The target is small ribosomal subunit protein bS16 from the Terrabacteria group.

Target sequence: MAVKLRLKRIGGRQKPFYRIVAADSRSPRDGKFIEMIGTYNPVKGKDEINIDEEKALKWLNNGAEVTDTVRNIFSRKGIMEKYANSKTKASKKEVKKD

Starting nanobody (both chains numbered sequentially): QVQLQESGGGLEQPGGSLRLSCATSGVTGKILLGGWYRQAPGKQRELVATFIYEEYEDYADFVEGRFTISRDNAKNTVYLQMNGLRPEDTAVYYCHALVRDYSTGTLPEYWGQGTQVTVSS

Predicted starting complex, target first:
Amino acid sequence: MAVKLRLKRIGGRQKPFYRIVAADSRSPRDGKFIEMIGTYNPVKGKDEINIDEEKALKWLNNGAEVTDTVRNIFSRKGIMEKYANSKTKASKKEVKKD
Amino acid sequence: QVQLQESGGGLEQPGGSLRLSCATSGVTGKILLGGWYRQAPGKQRELVATFIYEEYEDYADFVEGRFTISRDNAKNTVYLQMNGLRPEDTAVYYCHALVRDYSTGTLPEYWGQGTQVTVSS
Repeated sequence: MAVKLRLKRIGGRQKPFYRIVAADSRSPRDGKFIEMIGTYNPVKGKDEINIDEEKALKWLNNGAEVTDTVRNIFSRKGIMEKYANSKTKASKKEVKKD
Repeated sequence: QVQLQESGGGLEQPGGSLRLSCATSGVTGKILLGGWYRQAPGKQRELVATFIYEEYEDYADFVEGRFTISRDNAKNTVYLQMNGLRPEDTAVYYCHALVRDYSTGTLPEYWGQGTQVTVSS
């Protein structure tokens, strides 16, 4: 099962309020999701990004694919940097164990 | 500990009304989402209505203006006023909160036990 991290809108109409979710990559945009990772509000003075970093890093480390929008959001919050640093550290550990 | 307790469900006729209540306690972080979901038999749990950042109201399309979310901060209670009820609204309704815990950097979710709403002719 391939997992994708993507935005899912809150409610039905074209409101710019989003959940950041982990979902099966084959699921439709409006379909079932596995886990909520955060929220994103791009409009109306509440341009807030709230991310559960443990969940975000967990899915990244498990090989989840990330949509361009979610990647941008994660980059703005420093999560992509933390992920890249943790991959570099893990790779160095594996080489040393050899 | 965070607790959410729903009440106000019941049996109603099409076109009737119900008011659901969700009393909250133990919240020490910022509430990002706070509202109502529902789950009908054989269906996935779906959003009905929620406050976003305790400020904006958002409703699922199927609500079609029939339901109104509100809150009483003095009572730490969120309400769902349900008017124009239809048989399709039959479901278990759950209170939901998503909270930012600043000390841990996590976003814990909390759910009530659910209250049954049944609409039949």

All structures and binding changes described here come from computational prediction, and none has been measured.

## Step 1: I52L + L107F

The binder's Ile52 (CDR2) and Leu107 (CDR3) have no assignable partners, because the starting design, the first incumbent, cannot be placed reliably on the target. With a leucine and a bulkier aromatic substituted, it is predicted to bind worse and remains unplaced.

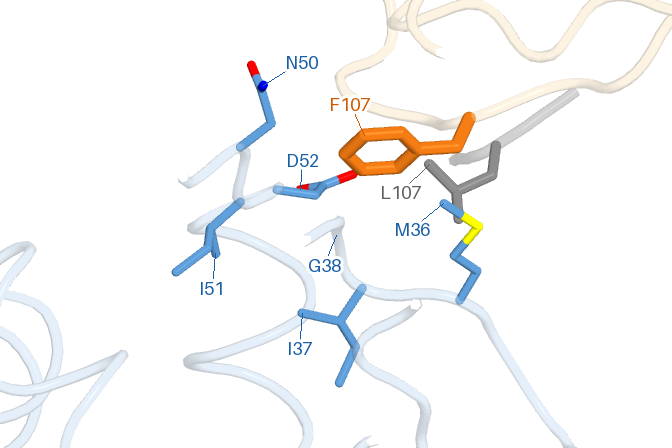
L107F near the target's Gly38, Asn50 and Ile51, with the old side chain gray, the new orange and target residues blue. Dashes in these pictures mark polar contacts in a single prediction; the text goes by what most predictions agree on, which may be fewer bonds.

## Step 2: E55W + E109I

Two binder glutamates without known contacts, in CDR2 and CDR3, become hydrophobic. Predicted binding is reduced, and no clear interface emerges. Losing negative charge may be costly against a target rich in lysine and arginine.

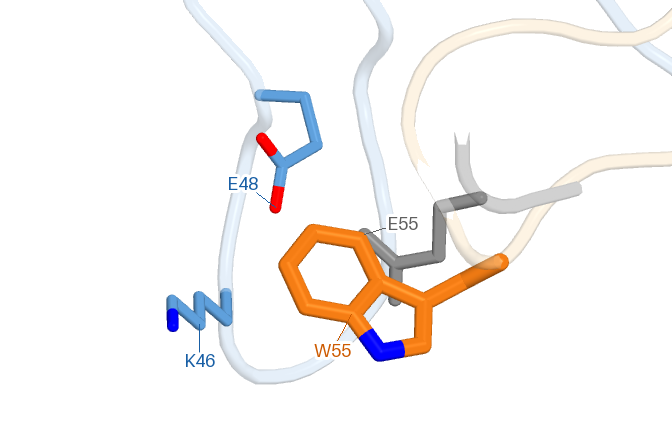
E55W near the target's Lys46 and Glu48.

## Step 3: Y53M + T106F

The binder's Tyr53 (CDR2) and Thr106 (CDR3), whose partners are undefined, give way to side chains lacking hydroxyls. The variant underperforms in silico, with no dependable geometry to explain why.

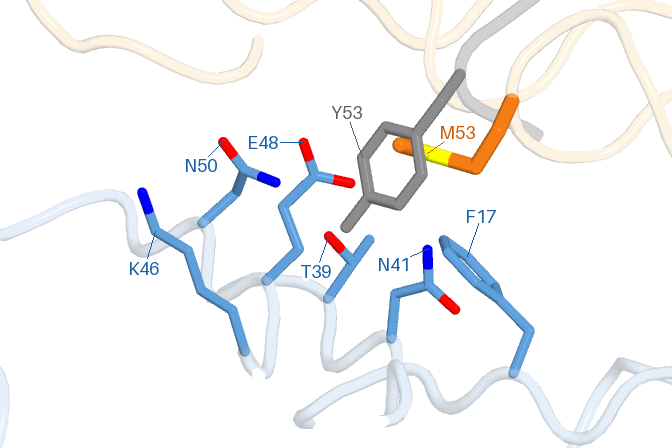
Y53M near the target's Phe17, Glu48 and Asn50.

## Step 4: Y53F + L107V

The binder's Tyr53 loses only its hydroxyl, and Leu107 shortens to valine; neither has established contacts. These modest changes are expected to hurt, and placement stays uncertain.

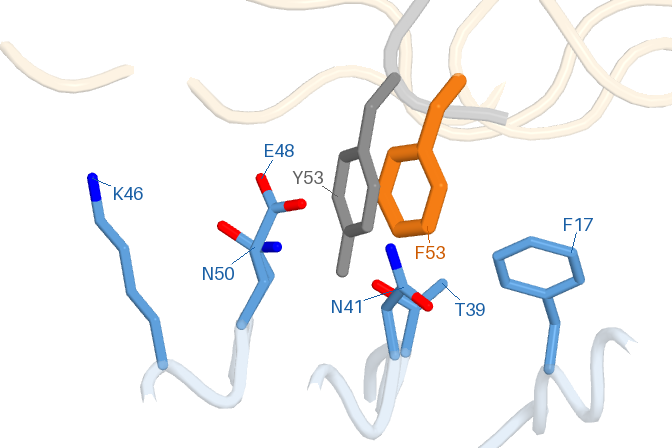
Y53F near the target's Phe17, Glu48 and Asn50.

## Step 5: T50Y + R100I

The binder's Thr50 (CDR2) grows into an aromatic, and Arg100 (CDR3) loses its charge, both without known partners. Predicted binding is essentially unchanged, so the incumbent stays. The variant does settle, with Tyr50 against the target's Ile10 and Gly11 and Ile100 grazing its Asn50, but those contacts bring no evident advantage.

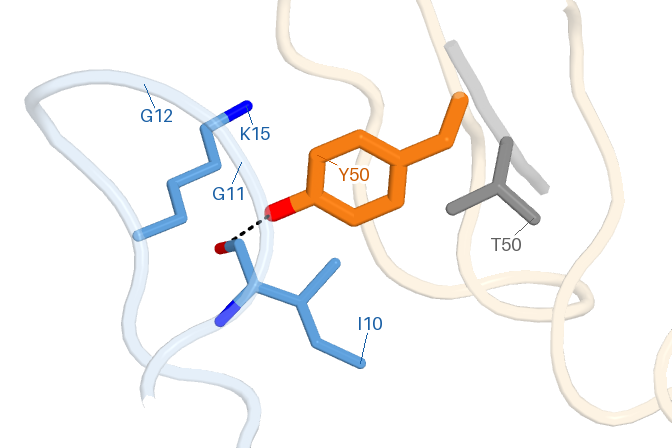
T50Y near the target's Ile10, Gly11 and Gly12.

## Step 6: Y53K + G105Y

A positive charge replaces the binder's Tyr53, and a ring replaces Gly105 in CDR3, neither with assigned contacts. The pair is computed to be roughly neutral, leaves the orientation unresolved and is not kept.

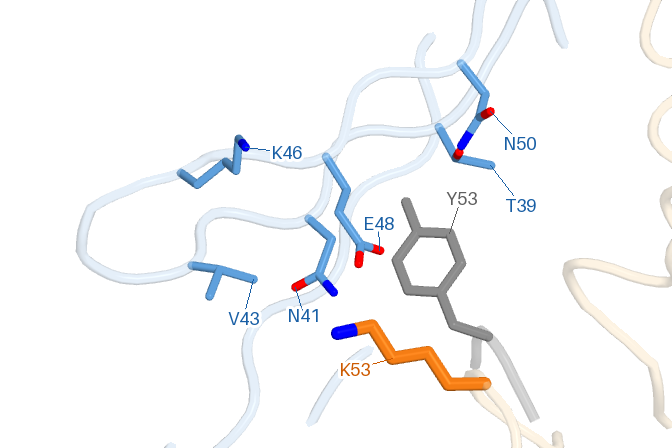
Y53K near the target's Lys46, Glu48 and Asn50.

## Step 7: L98E + E109Y

In the still unplaced CDR3, the binder's Leu98 gains an acid group while Glu109 loses one. The variant is predicted to bind worse. No contacts can be assigned, though the preserved net charge suggests that charge placement or side-chain shape matters.

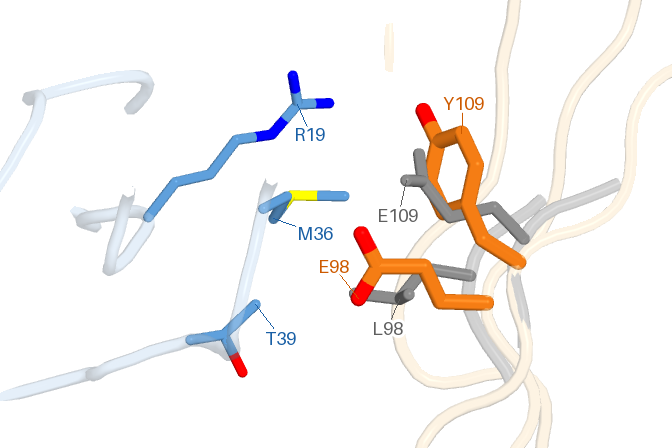
L98E + E109Y near the target's Arg19, Met36 and Thr39.

## Step 8: L32F + Y53F

Phenylalanine replaces the binder's Leu32 (CDR1) and Tyr53, both lacking defined partners. This is computed to be unfavorable, again without a trustworthy arrangement. Both variants carrying Phe53 fare worse, hinting at a role for the hydroxyl without isolating it.

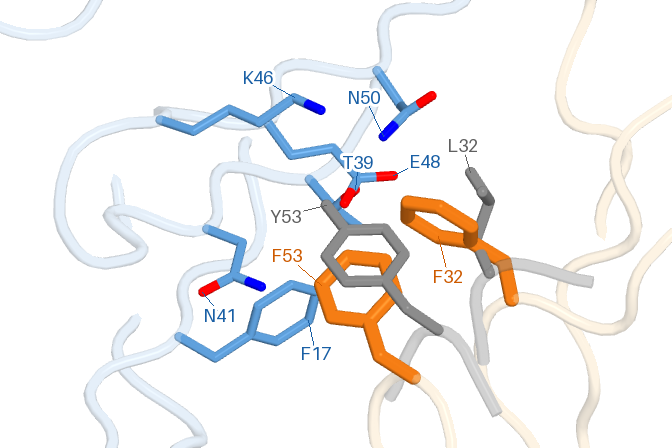
L32F + Y53F near the target's Phe17, Thr39 and Asn50.

## Step 9: T106R + L107V

In CDR3, the binder's Thr106 becomes long and cationic and Leu107 becomes shorter, neither having known contacts. Predicted binding is improved, and this design becomes the incumbent.

A defined interface appears. Arg106 forms salt bridges with the target's Asp52 and Glu54. Val107 rests against the target's Ile51 and Asp52, with backbone hydrogen bonds to Asp52 and Lys55. Charge pairing plausibly anchors the loop, since valine brings no gain in step 4, although Y53F confounds that comparison.

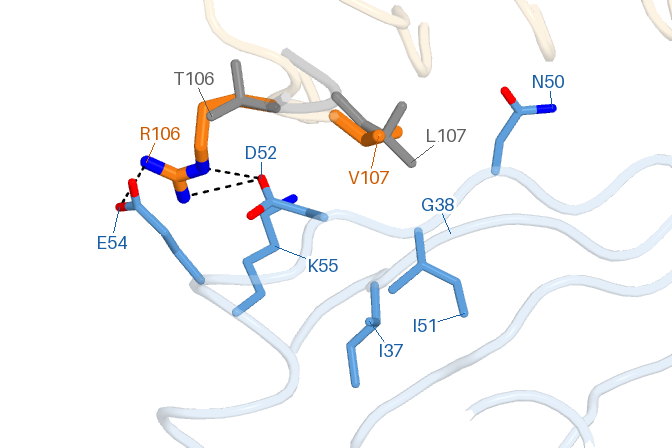
T106R + L107V near the target's Ile51, Asp52, Glu54 and Lys55.

## Step 10: Y56E + V107W

The binder's Tyr56 (CDR2) lies against the target's Lys15, and Val107 against its Ile51 and Asp52. With an acid and a large ring substituted, the design underperforms in silico and loses its defined placement. Tryptophan may crowd a site suited to valine, or Tyr56's packing may be missed.

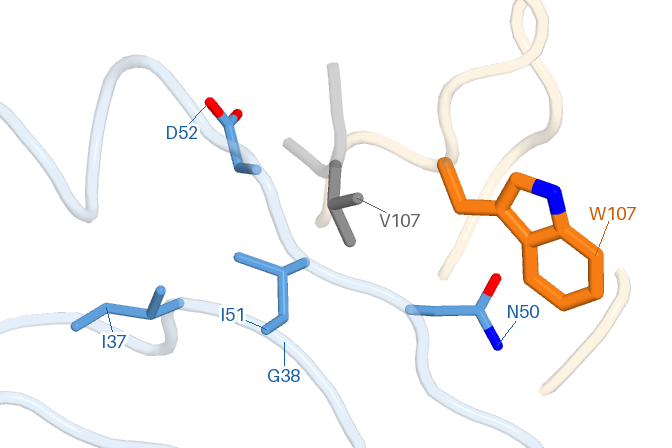
V107W near the target's Gly38, Ile51 and Asp52.

## Step 11: R106A + P108M

The binder's Arg106 pairs with the target's Asp52 and Glu54, while Pro108 brushes its Asp52 and Lys55. Replacing both is expected to hurt, and the docking becomes uncertain. Alanine cannot form salt bridges, and removing proline may also loosen CDR3.

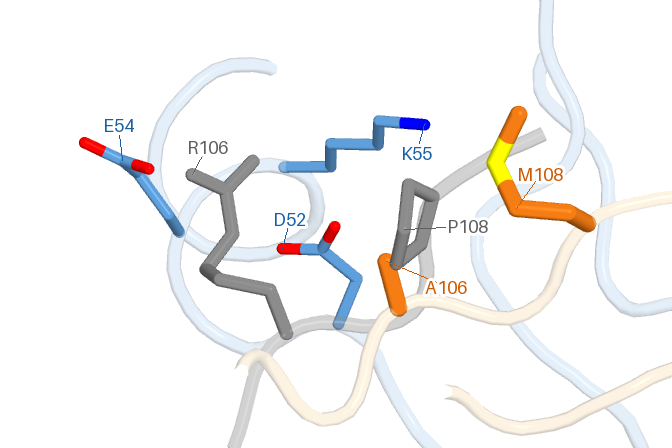
R106A + P108M near the target's Asp52, Glu54 and Lys55.

## Step 12: D58K + R106Y

The binder's Asp58 (CDR2), which touches the target's Gly11, reverses charge, and the salt-bridging Arg106 becomes aromatic. Predicted binding is sharply reduced, with no reliable interface left. Besides the lost charge pairing, Lys58 may be repelled by the target loop carrying Arg13 and Lys15.

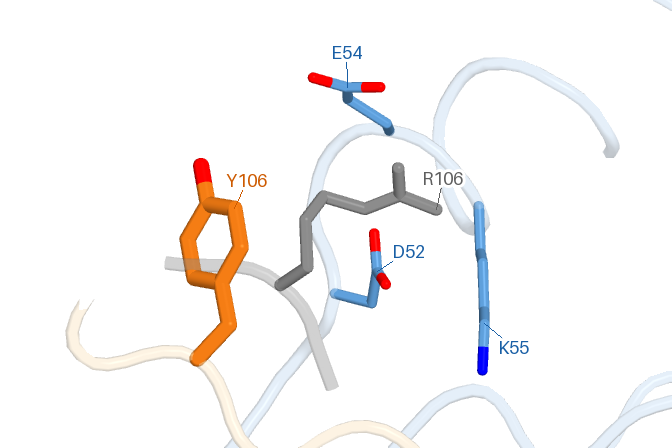
R106Y near the target's Asp52, Glu54 and Lys55.

## Step 13: Y53I + R106L

The binder's Tyr53 contacts the target's Phe17 and hydrogen-bonds to its Glu48 and Asn50, while Arg106 engages the acidic pair. With both made aliphatic, the design is predicted to bind far worse and cannot be positioned with confidence. Neither replacement can reproduce those polar interactions, which probably explains the loss.

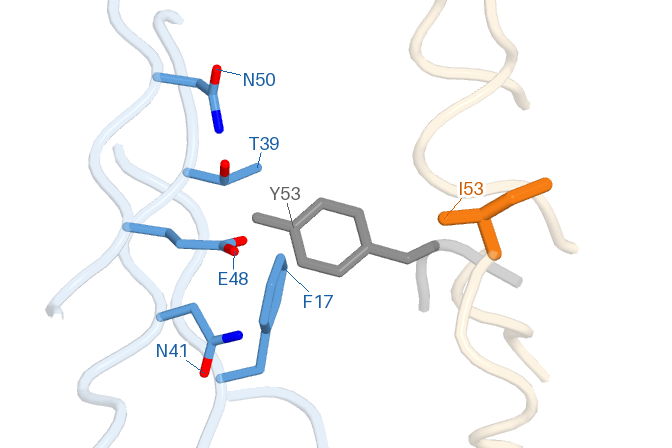
Y53I near the target's Phe17, Glu48 and Asn50.

## Step 14: L98I + R100K

In CDR3, the binder's Leu98 touches the target's Met36, and Arg100 hydrogen-bonds to its Asn50. The conservative pair outperforms the incumbent in silico and replaces it.

Ile98 reaches the target's Thr39 as well as Met36, while Lys100 touches Asn50 without the hydrogen bond. The binder shifts, bringing Leu33 against the target's Ile10 and Asp58 against its Gly12 and Arg13 backbone. Tyr53 gives up the target's Phe17 and the bond to Asn50, and Arg106 its packing against Glu54. Better seating along the target's Ile10–Arg13 loop may outweigh these losses.

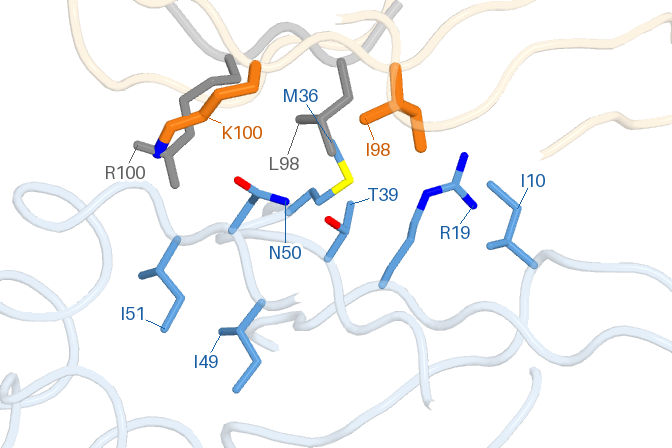
L98I + R100K near the target's Met36, Thr39 and Asn50.

## Step 15: P108L + E109D

The binder's Pro108 now skims the target's Met36, and Glu109 forms a salt bridge with its Arg19. The changes are computed to be strongly favorable, giving a new incumbent.

Asp109 keeps the bridge, and Leu108 only lightly meets the target's Met36 and Lys55. Asp58 gains the target's Gln14, while Lys100, Arg106 and Val107 lose packing against its Asn50, Asp52 and Ile51, respectively. These contacts hardly explain so large a gain; a shorter acid and a proline-free backbone may let CDR3 sit better.

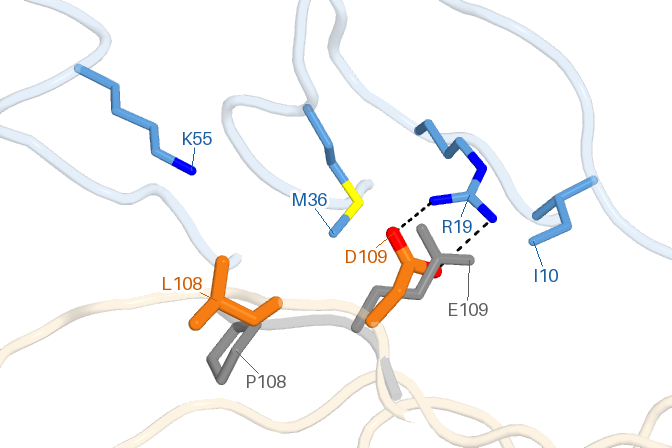
P108L + E109D near the target's Arg19, Met36 and Lys55.

## Step 16: E55Q + I98L

The binder's Glu55 pairs with the target's Lys15 and hydrogen-bonds to its Asn41, while Ile98 covers its Met36 and Thr39. Neutralizing one and reverting the other is expected to hurt greatly.

Gln55 keeps the hydrogen bond but loses the salt bridge, and Leu98 trades the target's Thr39 for Phe17. Lys100 regains the target's Asn50, but Leu32, Asp58 and Val107 each shed packing. Both the missing charge and the altered branching may contribute.

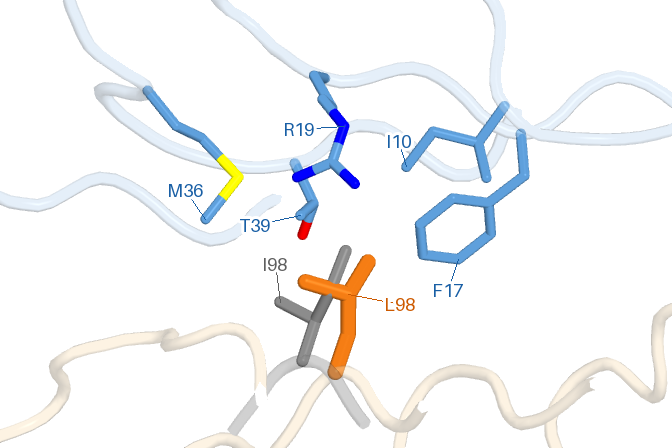
I98L near the target's Phe17, Met36 and Thr39.

## Step 17: L32I + D109N

The binder's Leu32 sits against the target's Thr39 and Asn50, and Asp109 pairs with its Arg19. Although both replacements preserve size, predicted binding is greatly reduced and the orientation becomes unclear. Asparagine cannot form the salt bridge, a likely cause, though isoleucine may also fit poorly.

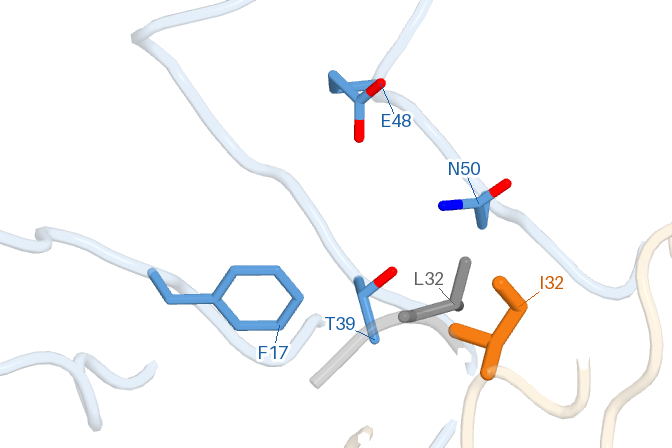
L32I near the target's Thr39 and Asn50.

## Step 18: L33S + R106K

The binder's Leu33 (CDR1) contacts the target's Ile10 and Phe17, whereas Arg106 now only grazes its Asp52. With serine and lysine substituted, the design is predicted to bind much worse.

Ser33 retains only the target's Phe17, and Asp58 loses its bonds to the target's Arg13 and Gln14 backbone. Lys106 gains a salt bridge with the target's Glu54, and Tyr53, Lys100 and Val107 add packing, without compensating. Leu33 may help hold the target loop in register.

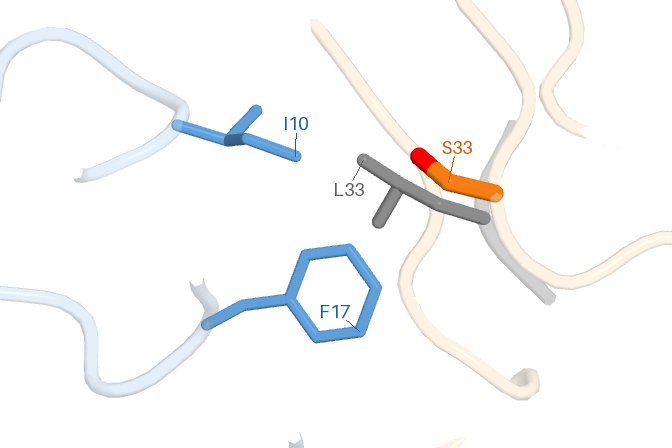
L33S near the target's Ile10 and Phe17.

## What the predictions favor

The best design, from step 15, carries L98I + R100K + T106R + L107V + P108L + E109D. It is predicted to bind far better than the start, through a confidently modelled interface.

Final sequence: QVQLQESGGGLEQPGGSLRLSCATSGVTGKILLGGWYRQAPGKQRELVATFIYEEYEDYADFVEGRFTISRDNAKNTVYLQMNGLRPEDTAVYYCHAIVKDYSTGRVLDYWGQGTQVTVSS

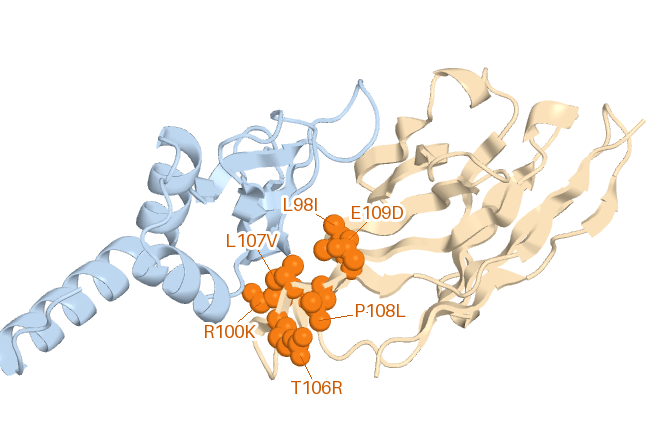
The final complex, with the target pale blue, the binder pale orange and changed side chains as orange spheres.

The predictions favor acidic binder residues facing the target's basic ones: Glu55 with Lys15, framework Asp61 with Arg13, and Asp109 with Arg19. The binder's Asp58 hydrogen-bonds to the target backbone from Arg13 to Lys15, and its Lys30 supplies the opposite charge for the target's Glu48.

Packing relies largely on medium-sized aliphatic side chains. The binder's Leu33 and Ile52 meet the target's Phe17, with Leu33 also covering Ile10. Along the target's strands, Leu32 meets Thr39 and Asn50, Ile98 meets Met36 and Thr39, and Val107 meets Gly38 and Asn50. The binder's Leu47, Thr50 and Tyr56 line the target loop at Gly11 and Lys15. Arg106 accompanies the first improvement, although its salt bridges do not persist.

Because every step pairs changes, individual preferences remain inferences. On that basis, the predictions argue against removing the binder's negative charge at 55, 58 or 109, placing aromatics at 107, or making 33 small and polar.